Target, a putative quinol monooxygenase from Vibrio: MTTKTVVARIYANSKHTKLVEKSLQKLSQKVLNKEPGVLEYRLHRDSEIPNLYVMIESYENEEAFQHHLNTEHLKIFQKEIEGKLEELSWRELTPV

Starting binder, an antibody Fv: VH: QVQLQQPGAELVKPGASVKLSCKASGYTFTGYIFHWVKQRPGRGLEWIGRIDTTTGSTKYNEKFKSKATLTVDKPSSTAYMQLSSLTSEDSAVYYCAREPSDDLDDDLYWGQGTTLTVSS VL: QAVVTQESALTTSPGETVTLTCRSSTGAVDTYMLANWVQEKPDHLFTGLIGGDLTRVPGVPARFSGSLIGDKAALTITGAQTEDEAIYFCALEYMLTMVFGGGTKLTVL

Co-folded model of the target and the binder:
């Protein structure tokens, strides 16, 4: 049991790609270095689709994930990118 | 005004344990990470470990995992480090330093240090 | 186990720009790491200069700046002053773990 794996897709508006990327990098830095129970939090750019970013996330358990969702740095990130995305989606994955 | 108060000196005997304190004032104690750092002459700075004042979560340098125990006391706004089985190698200045646990600000504020002397 | 390496000593003159560097044995210092800079003055007086996000700690003079240059973290003092003579440590944080460099003794002549 028990790791929580998440893949998030962040499709930036073309006018705001640099800002969105910078905000995602800042978020990654805070998540990795401030949050207990984070196993992976790494930013990727899609190889084919412009302005699409993918965050690959792993947490020890549900508690670590819920802590992440309630951090102030995540709220600040959400405010920074408000209105600057075409799409934001995520999928929770179960290890095999 | 953020202040981290540490006793100036402690004198203890080999084989004993000591509990060093770091009392915080001038801000709300929870929501911060406290680091503990060892300094010996000619040896630079060694990170011992950290404790999250909100969750109690700890992380230790492997070198110090069997030596140091970090705790917090929220009512007194005090972080503690207990050092066990003291030897002369533990004689050093020990600092606490704090940073926010989930703020954009990553500023470290340092205590003045406690000089620990382990002597028979 | 990571080893963080800094210049052991640097000499500069008042008014000159000097850059101190901080390298990790595990690879490049990148945007996933926090890189802190701390000044030690006589009698073990430690003052934070640059926070892990590479911004100045409040109250620190504007001549101090933090950055990433190539594979290293850097502390730049633009227009060094005689009171800047001190030992400067970098501290690298990654995944809740912190490692200090050996410190750079800066002499201002």
């Amino acid at each position: 049991m028990t790791t929580k794996t998440v893949v998030a897709r962040i499709y930036a508006n073309s006018k705001h790609t640099k800002l969105v990327e910078k905000s995602l990098q800042k978020l990654s830095q805070k998540v990795l270095n401030k949050e207990p129970g984070v196993l992976e939090y790494r930013l990727h750019r899609d190889s084919e689709i412009p302005n699409l970013y993918v965050m690959i996330e792993s947490y020890e358990n549900e508690e670590a994930f819920q802590h992440h969702l309630n951090t102030e740095h995540l709220k600040i990130f959400q405010k920074e990118i408000e209105g600057k995305l075409e799409e934001l989606s995520w999928r929770e994955l179960t290890p095999v | 005004q953020v202040q981290l108060q540490q006793p100036g000196a402690e004198l203890v005997k080999p084989g004993a344990s000591v509990k060093l304190s770091c009392k915080a004032s001038g801000y709300t104690f929870t929501g911060y990470i406290f680091h503990w750092v060892k300094q010996r002459p000619g040896r630079g700075l060694e990170w011992i470990g950290r404790i999250d004042t909100t969750t109690g979560s700890t992380k230790y340098n492997e070198k110090f995992k069997s030596k140091a125990t970090l705790t917090v006391d929220k009512p007194s706004s005090t972080a503690y480090m207990q050092l066990s089985s003291l030897t002369s190698e533990d004689s050093a200045v020990y600092y606490c330093a704090r940073e926010p646990s989930d703020d954009l600000d990553d500023d470290l504020y340092w205590g003045q240090g406690t000089t620990l002397t382990v002597s028979s | 186990q990571a080893v963080v390496t800094q210049e052991s000593a640097l000499t500069t003159s008042p008014g000159e720009t000097v850059t101190l560097t901080c390298r990790s044995s595990t690879g490049a210092v990148d945007t996933y790491m926090l890189a802190n800079w701390v000044q030690e003055k006589p009698d073990h007086l430690f003052t934070g200069l640059i926070g892990g996000d590479l911004t100045r700690v409040p109250g620190v003079p504007a001549r101090f700046s933090g950055s990433l240059i190539g594979d290293k973290a850097a502390l730049t003092i633009t227009g060094a002053q005689t009171e800047d003579e001190a030992i400067y440590f970098c501290a690298l944080e990654y995944m809740l773990t912190m490692v200090f460099g050996g410190g750079t003794k800066l002499t201002v002549l």

The site spans a helical stretch from Q25 to K34, the loop and strand that follow through L43, and a second, mostly helical stretch from H67 to E80. Binder residues carry H: or L: for the heavy or light chain, numbered sequentially along each, and target residues have no prefix. Every structure and binding effect here is computed, and none is measured.

Q: The first round changes P to W at position H:100 and Y to K at position L:32. What is the predicted consequence for binding?

A: It becomes much weaker. Originally, the H:P100 backbone hydrogen-bonds to K34, while L:Y32 rests against S28, L32 and R42 and hydrogen-bonds to the L43 backbone. The variant cannot be placed reliably, and either substitution could be responsible.

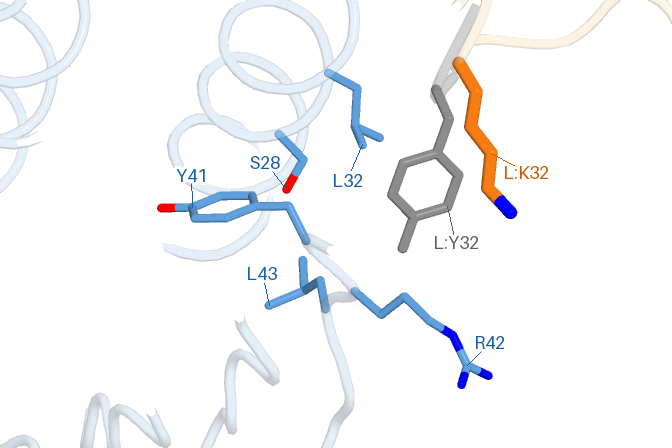
Y to K at position L:32 near target S28, L32 and R42, with the old side chain gray, the new one orange and the target blue. The close-ups each come from a single predicted structure, whose polar contacts are dashed; the discussion ignores those that don't recur across predictions.

Q: Would R to F at position H:50, with L to I at position L:96, make the modelled binding worse or better?

A: Far worse. H:R50 donates a hydrogen bond to the N33 backbone, which phenylalanine's side chain cannot do, and L:L96 lies along N33 through P36. No dependable pose emerges to show which change matters.

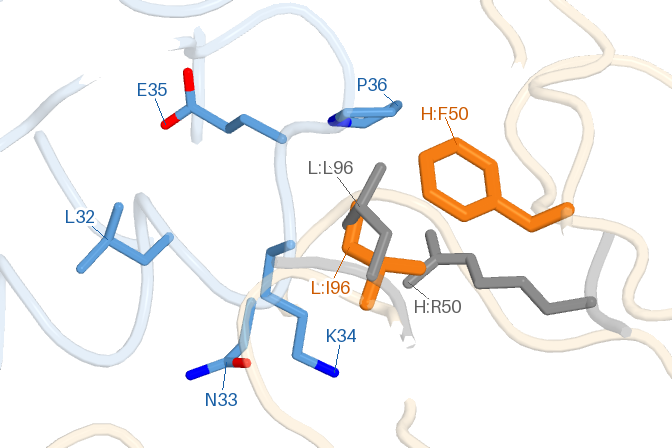
R to F at position H:50 and L to I at position L:96, with target L32 through P36.

Q: Is D to E at position H:102 predicted to be a gain-of-affinity substitution?

A: Yes, predicted affinity improves. In CDR-H3, the aspartate bonds to H73 through its backbone. Glutamate keeps a backbone bond there, settles against T71, E72 and H73, and hydrogen-bonds to the E72 backbone. Its extra methylene probably supplies useful reach. This becomes the running best.

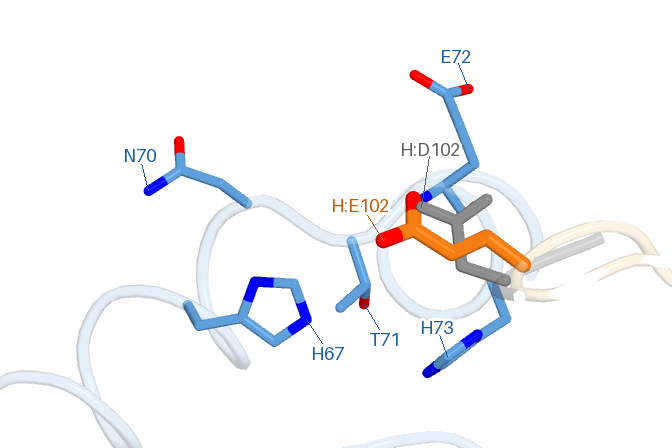
D to E at position H:102, beside target T71, E72 and H73.

Q: What happens to predicted binding when the binder also carries D to G at position H:103 and E to Q at position L:93?

A: It improves greatly. The H:103 backbone switches its hydrogen bond from K30 to H73, while L:93 only grazes N33 before and after. The H:D105 backbone now bonds to K34, and L:D53 forms a salt bridge with K30. H:R50 and H:S57 lose their holds on N33 and P36, and H:E102 stops packing on E72, though their like charges sit close. Glycine's flexibility may let the loop reseat, but neither substitution is tested alone. Both join the running best.

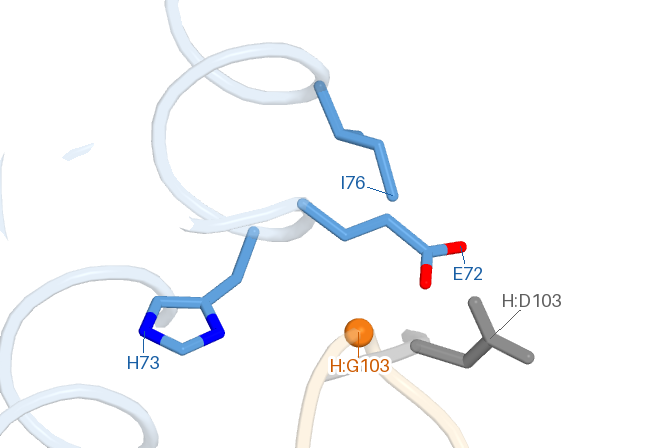
D to G at position H:103, near target E72, H73 and I76.

Q: Does S to Y at position H:101 leave predicted binding better or worse than the running best?

A: Much worse. Serine only brushes K34, whereas tyrosine presses against K34 and E35 and hydrogen-bonds to H67. However, H:E102 lets go of its packing on T71 and H73, and H:G103 loses its bond to H73. The ring seems to win contacts by displacing its neighbours.

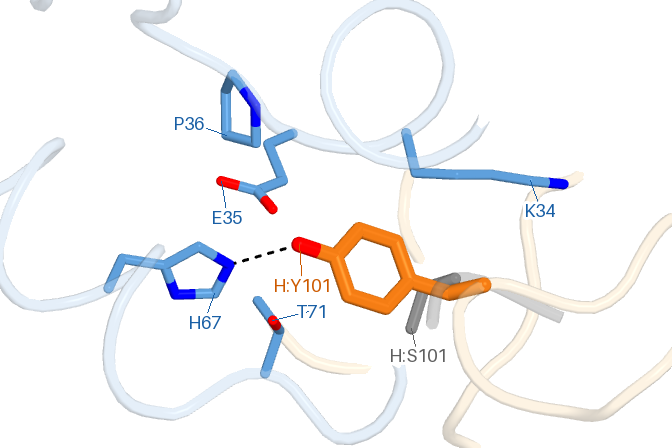
S to Y at position H:101, among target K34, E35 and H67.

Q: Do T to I at position L:31 and L to I at position L:34 disrupt the modelled association?

A: No, it is essentially unaffected. In CDR-L1, L:I31 keeps the backbone bond to Q29 and adds contact with Q25, while L:I34 covers Q29 and N33 as leucine does. Salt bridges from H:D106 to K34 and L:D53 to K30 drop out. The running best stands.

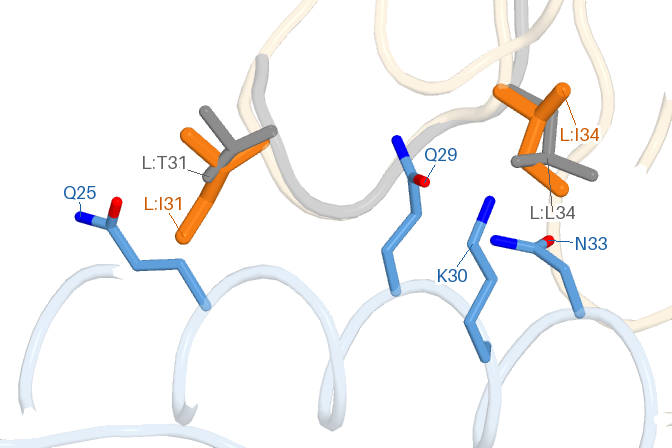
T to I at position L:31 and L to I at position L:34, with target Q25, Q29 and N33.

Q: What is the predicted consequence of changing E back to D at position H:102?

A: Binding becomes weaker. Aspartate hydrogen-bonds to both E72 and H73, but it packs against T71 and E72 where glutamate packs against T71 and H73. As in the third round, the longer acid is favored, perhaps because it fits better against H73.

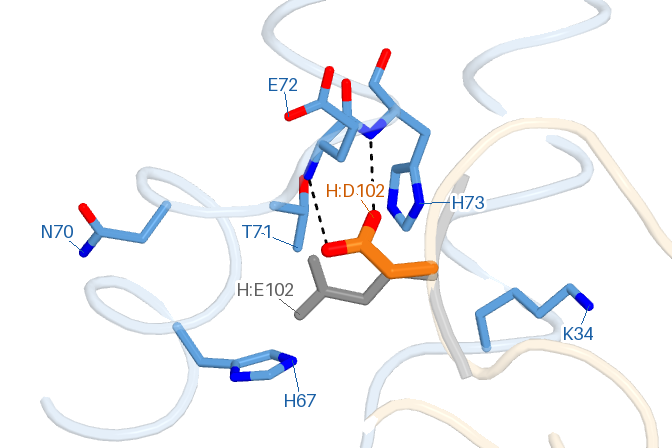
E to D at position H:102, beside target T71, E72 and H73.

Q: Hypothetically, would R to Q at position H:50, with D to F at position H:106, make binding worse or better?

A: Worse, by prediction. H:R50 is by now marginal, and glutamine makes no lasting contact. H:F106 trades the aspartate's salt bridges with K30 and K34 for packing along K26, Q29 and K30, while H:L104 slips off K30. An acid plausibly suits these lysines better, though the paired change leaves that unproven.

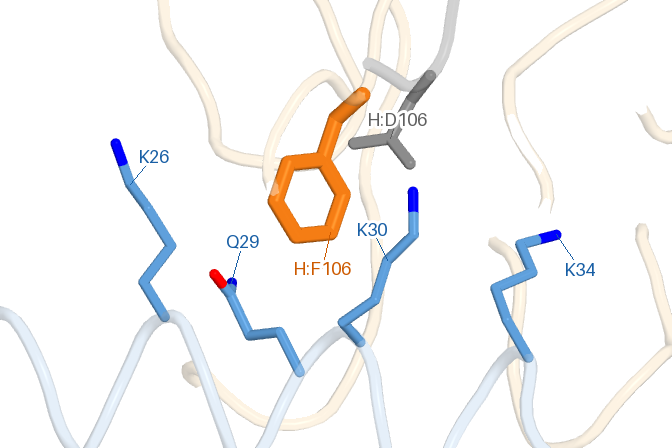
D to F at position H:106, facing target K26, Q29, K30 and K34.

Q: Is L to V at position L:34 expected to raise affinity?

A: No, predicted affinity is about unchanged, and leucine stays. Valine still lies against Q29 and N33, so a smaller aliphatic group appears sufficient. The salt bridge from L:D53 to K30 disappears again without evident cost.

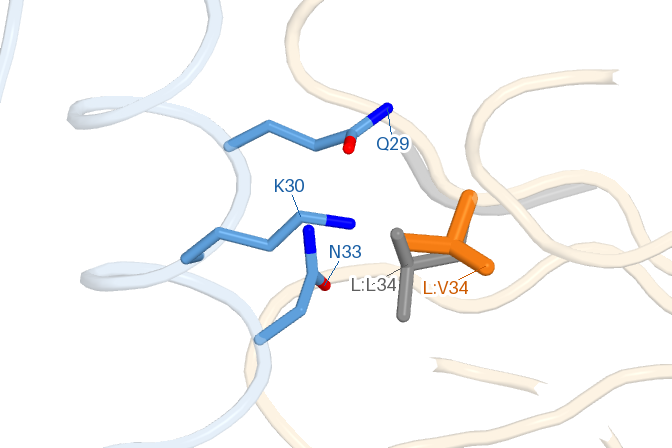
L to V at position L:34, beside target Q29, K30 and N33.

Q: What happens to modelled binding when the binder carries Y to R at position L:94?

A: It deteriorates sharply. This CDR-L3 residue keeps its backbone bond to N33, but tyrosine's hydrogen bond with R42 gives way to a positive charge beside that arginine. The lost bond and the repulsion likely both hurt.

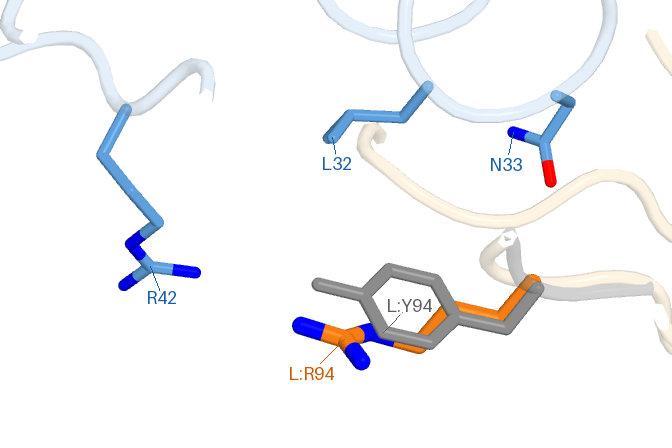
Y to R at position L:94, near target L32, N33 and R42.

Q: Is the binder predicted to fare better or worse with L to R at position L:96?

A: Neither; binding looks about equal, so leucine is retained. Arginine keeps contact with N33 and P36 but gives up K34 and E35. H:R50 and H:S57 regain their holds on N33 and P36, which may compensate.

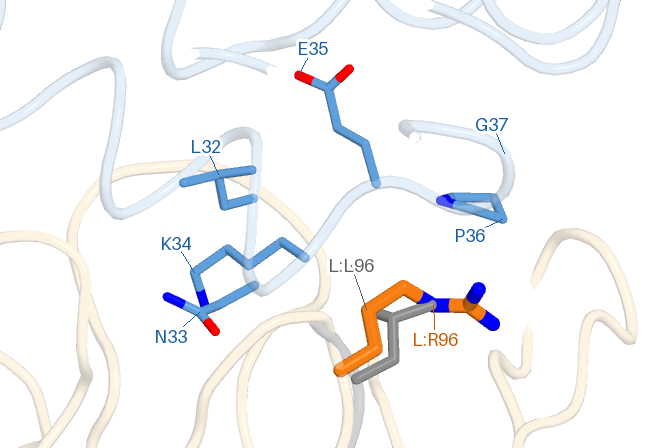
L to R at position L:96, alongside target N33 through P36.

Q: Does S to D at position H:101 disrupt the predicted association?

A: Yes, severely. Aspartate finds no stable partner, and the backbone bonds from H:P100 to K34 and H:G103 to H73 vanish. Since tyrosine also costs the H73 bond, this position probably needs a small, neutral residue to preserve the loop's shape.

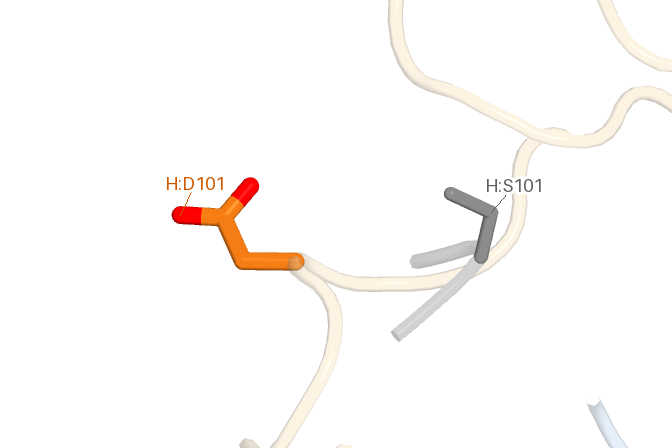
S to D at position H:101, with the old binder laid onto the new pose and no target residue near enough to draw.

Q: What do R to G at position H:50 and Y to V at position L:32 mean for computed binding?

A: It becomes far weaker. Glycine removes only fleeting contacts with N33 and K34. Valine keeps L32 and the backbone bond to N33 but loses S28, R42 and L43, and L:Y94 also releases R42. The missing tyrosine is the likelier cause, although it is not isolated.

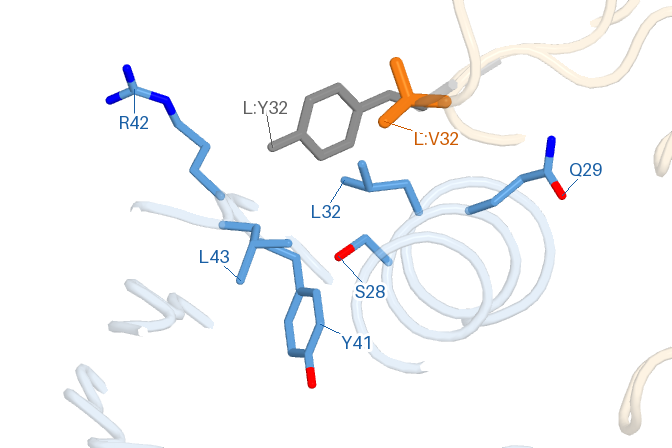
Y to V at position L:32, with target S28, L32, R42 and L43.

Q: Would E to L at position H:99, with E to R at position H:102, make predicted binding worse or better?

A: Much worse. H:E99 only skims K34 in the running best, while H:E102 sits against T71 and H73. Removing both acids could be unfavorable near the target's lysines, but with no trustworthy pose, contacts cannot explain the result.

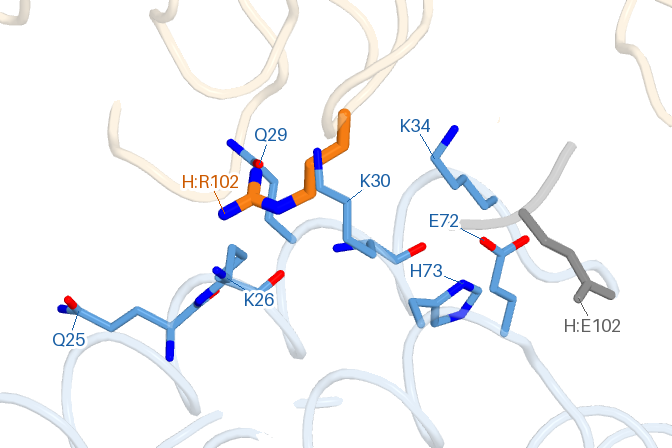
E to R at position H:102, with the variant laid onto the earlier design's pose and target K30, K34, E72 and H73 drawn.

Q: Is L to R at position H:104 a gain-of-affinity substitution in the model?

A: No, it reduces predicted affinity. Leucine nestles against K26, K30 and I76. Arginine keeps I76 and the backbone bond to K30 and adds a salt bridge with E80, but abandons the packing on the lysines, and H:D105 loses its bond to K34. Nonpolar contact with the lysine stems seems worth more than the new charge pair.

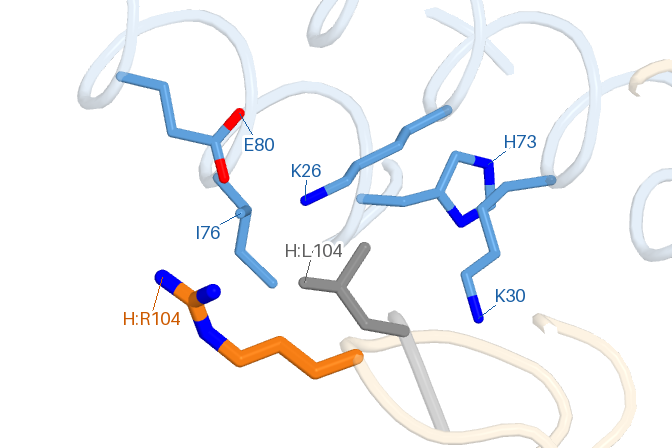
L to R at position H:104, among target K26, K30, I76 and E80.

Q: What happens to expected binding with P to L at position H:100 and T to Q at position L:31?

A: It deteriorates. Both positions keep their backbone bonds, to K34 and Q29 respectively, so the contacts offer little explanation. Proline's rigidity may help shape CDR-H3, but the glutamine could equally be responsible.

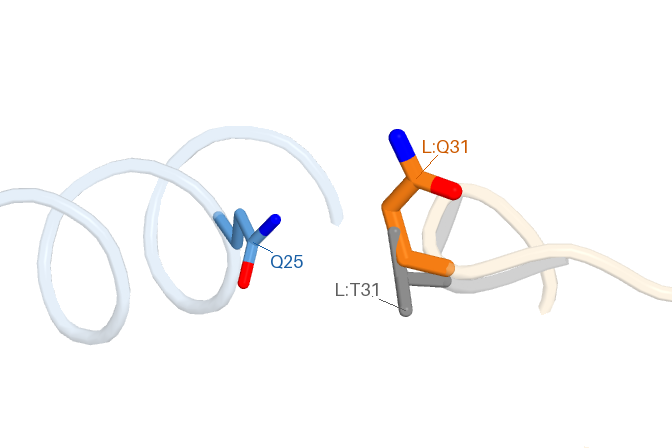
T to Q at position L:31, near target Q25.

Q: Does E to Y at position H:102 leave modelled binding better or worse than the running best?

A: Far worse. Glutamate's packing on T71 and H73 and its bond to the E72 backbone are lost, and tyrosine merely grazes K34, E72 and H73. The bulky ring apparently cannot take the flexible acid's place.

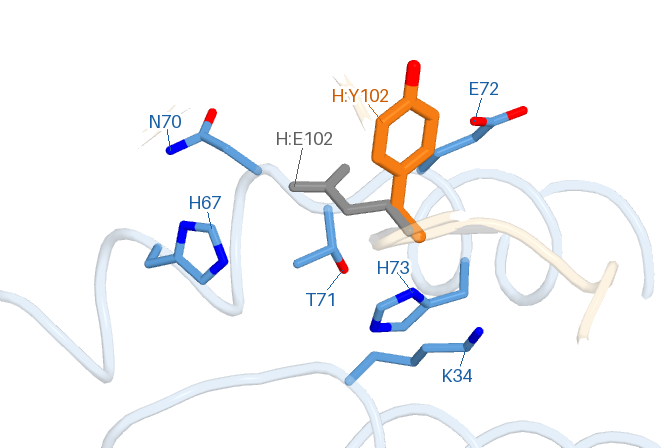
E to Y at position H:102, near target K34, E72 and H73.

The overall best comes from the fourth round and carries H:E102, H:G103 and L:Q93. It is predicted to bind far better than the start, with a confidently modelled interface.

Its sequence: VH: QVQLQQPGAELVKPGASVKLSCKASGYTFTGYIFHWVKQRPGRGLEWIGRIDTTTGSTKYNEKFKSKATLTVDKPSSTAYMQLSSLTSEDSAVYYCAREPSEGLDDDLYWGQGTTLTVSS VL: QAVVTQESALTTSPGETVTLTCRSSTGAVDTYMLANWVQEKPDHLFTGLIGGDLTRVPGVPARFSGSLIGDKAALTITGAQTEDEAIYFCALQYMLTMVFGGGTKLTVL

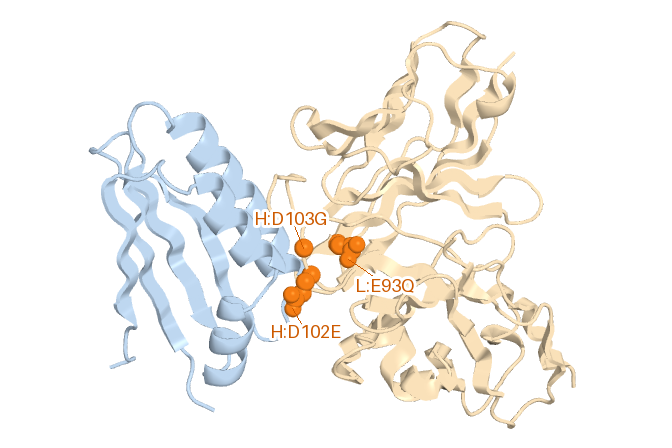
The final complex, with the target pale blue, the binder pale orange and side chains that differ from the start as orange spheres.

The predictions favor a CDR-H3 that bridges the lysine-rich helix and the T71 to H73 segment. That means a small, neutral H:S101, glutamate at H:102 and nonpolar H:L104 against K26, K30 and I76. Less certainly, they favor H:G103 together with L:Q93, proline at H:100 and an acid at H:106 facing K30 and K34.

On the light chain, they favor tyrosine at L:94 and probably L:32, both meeting R42, amid backbone bonds to Q29 and N33. L:34 accepts valine as well as leucine, and L:96 tolerates arginine. They disfavor positive charge beside R42, bulk or an acid at H:101, a ring at H:102, and new contacts gained at the expense of CDR-H3's existing fit.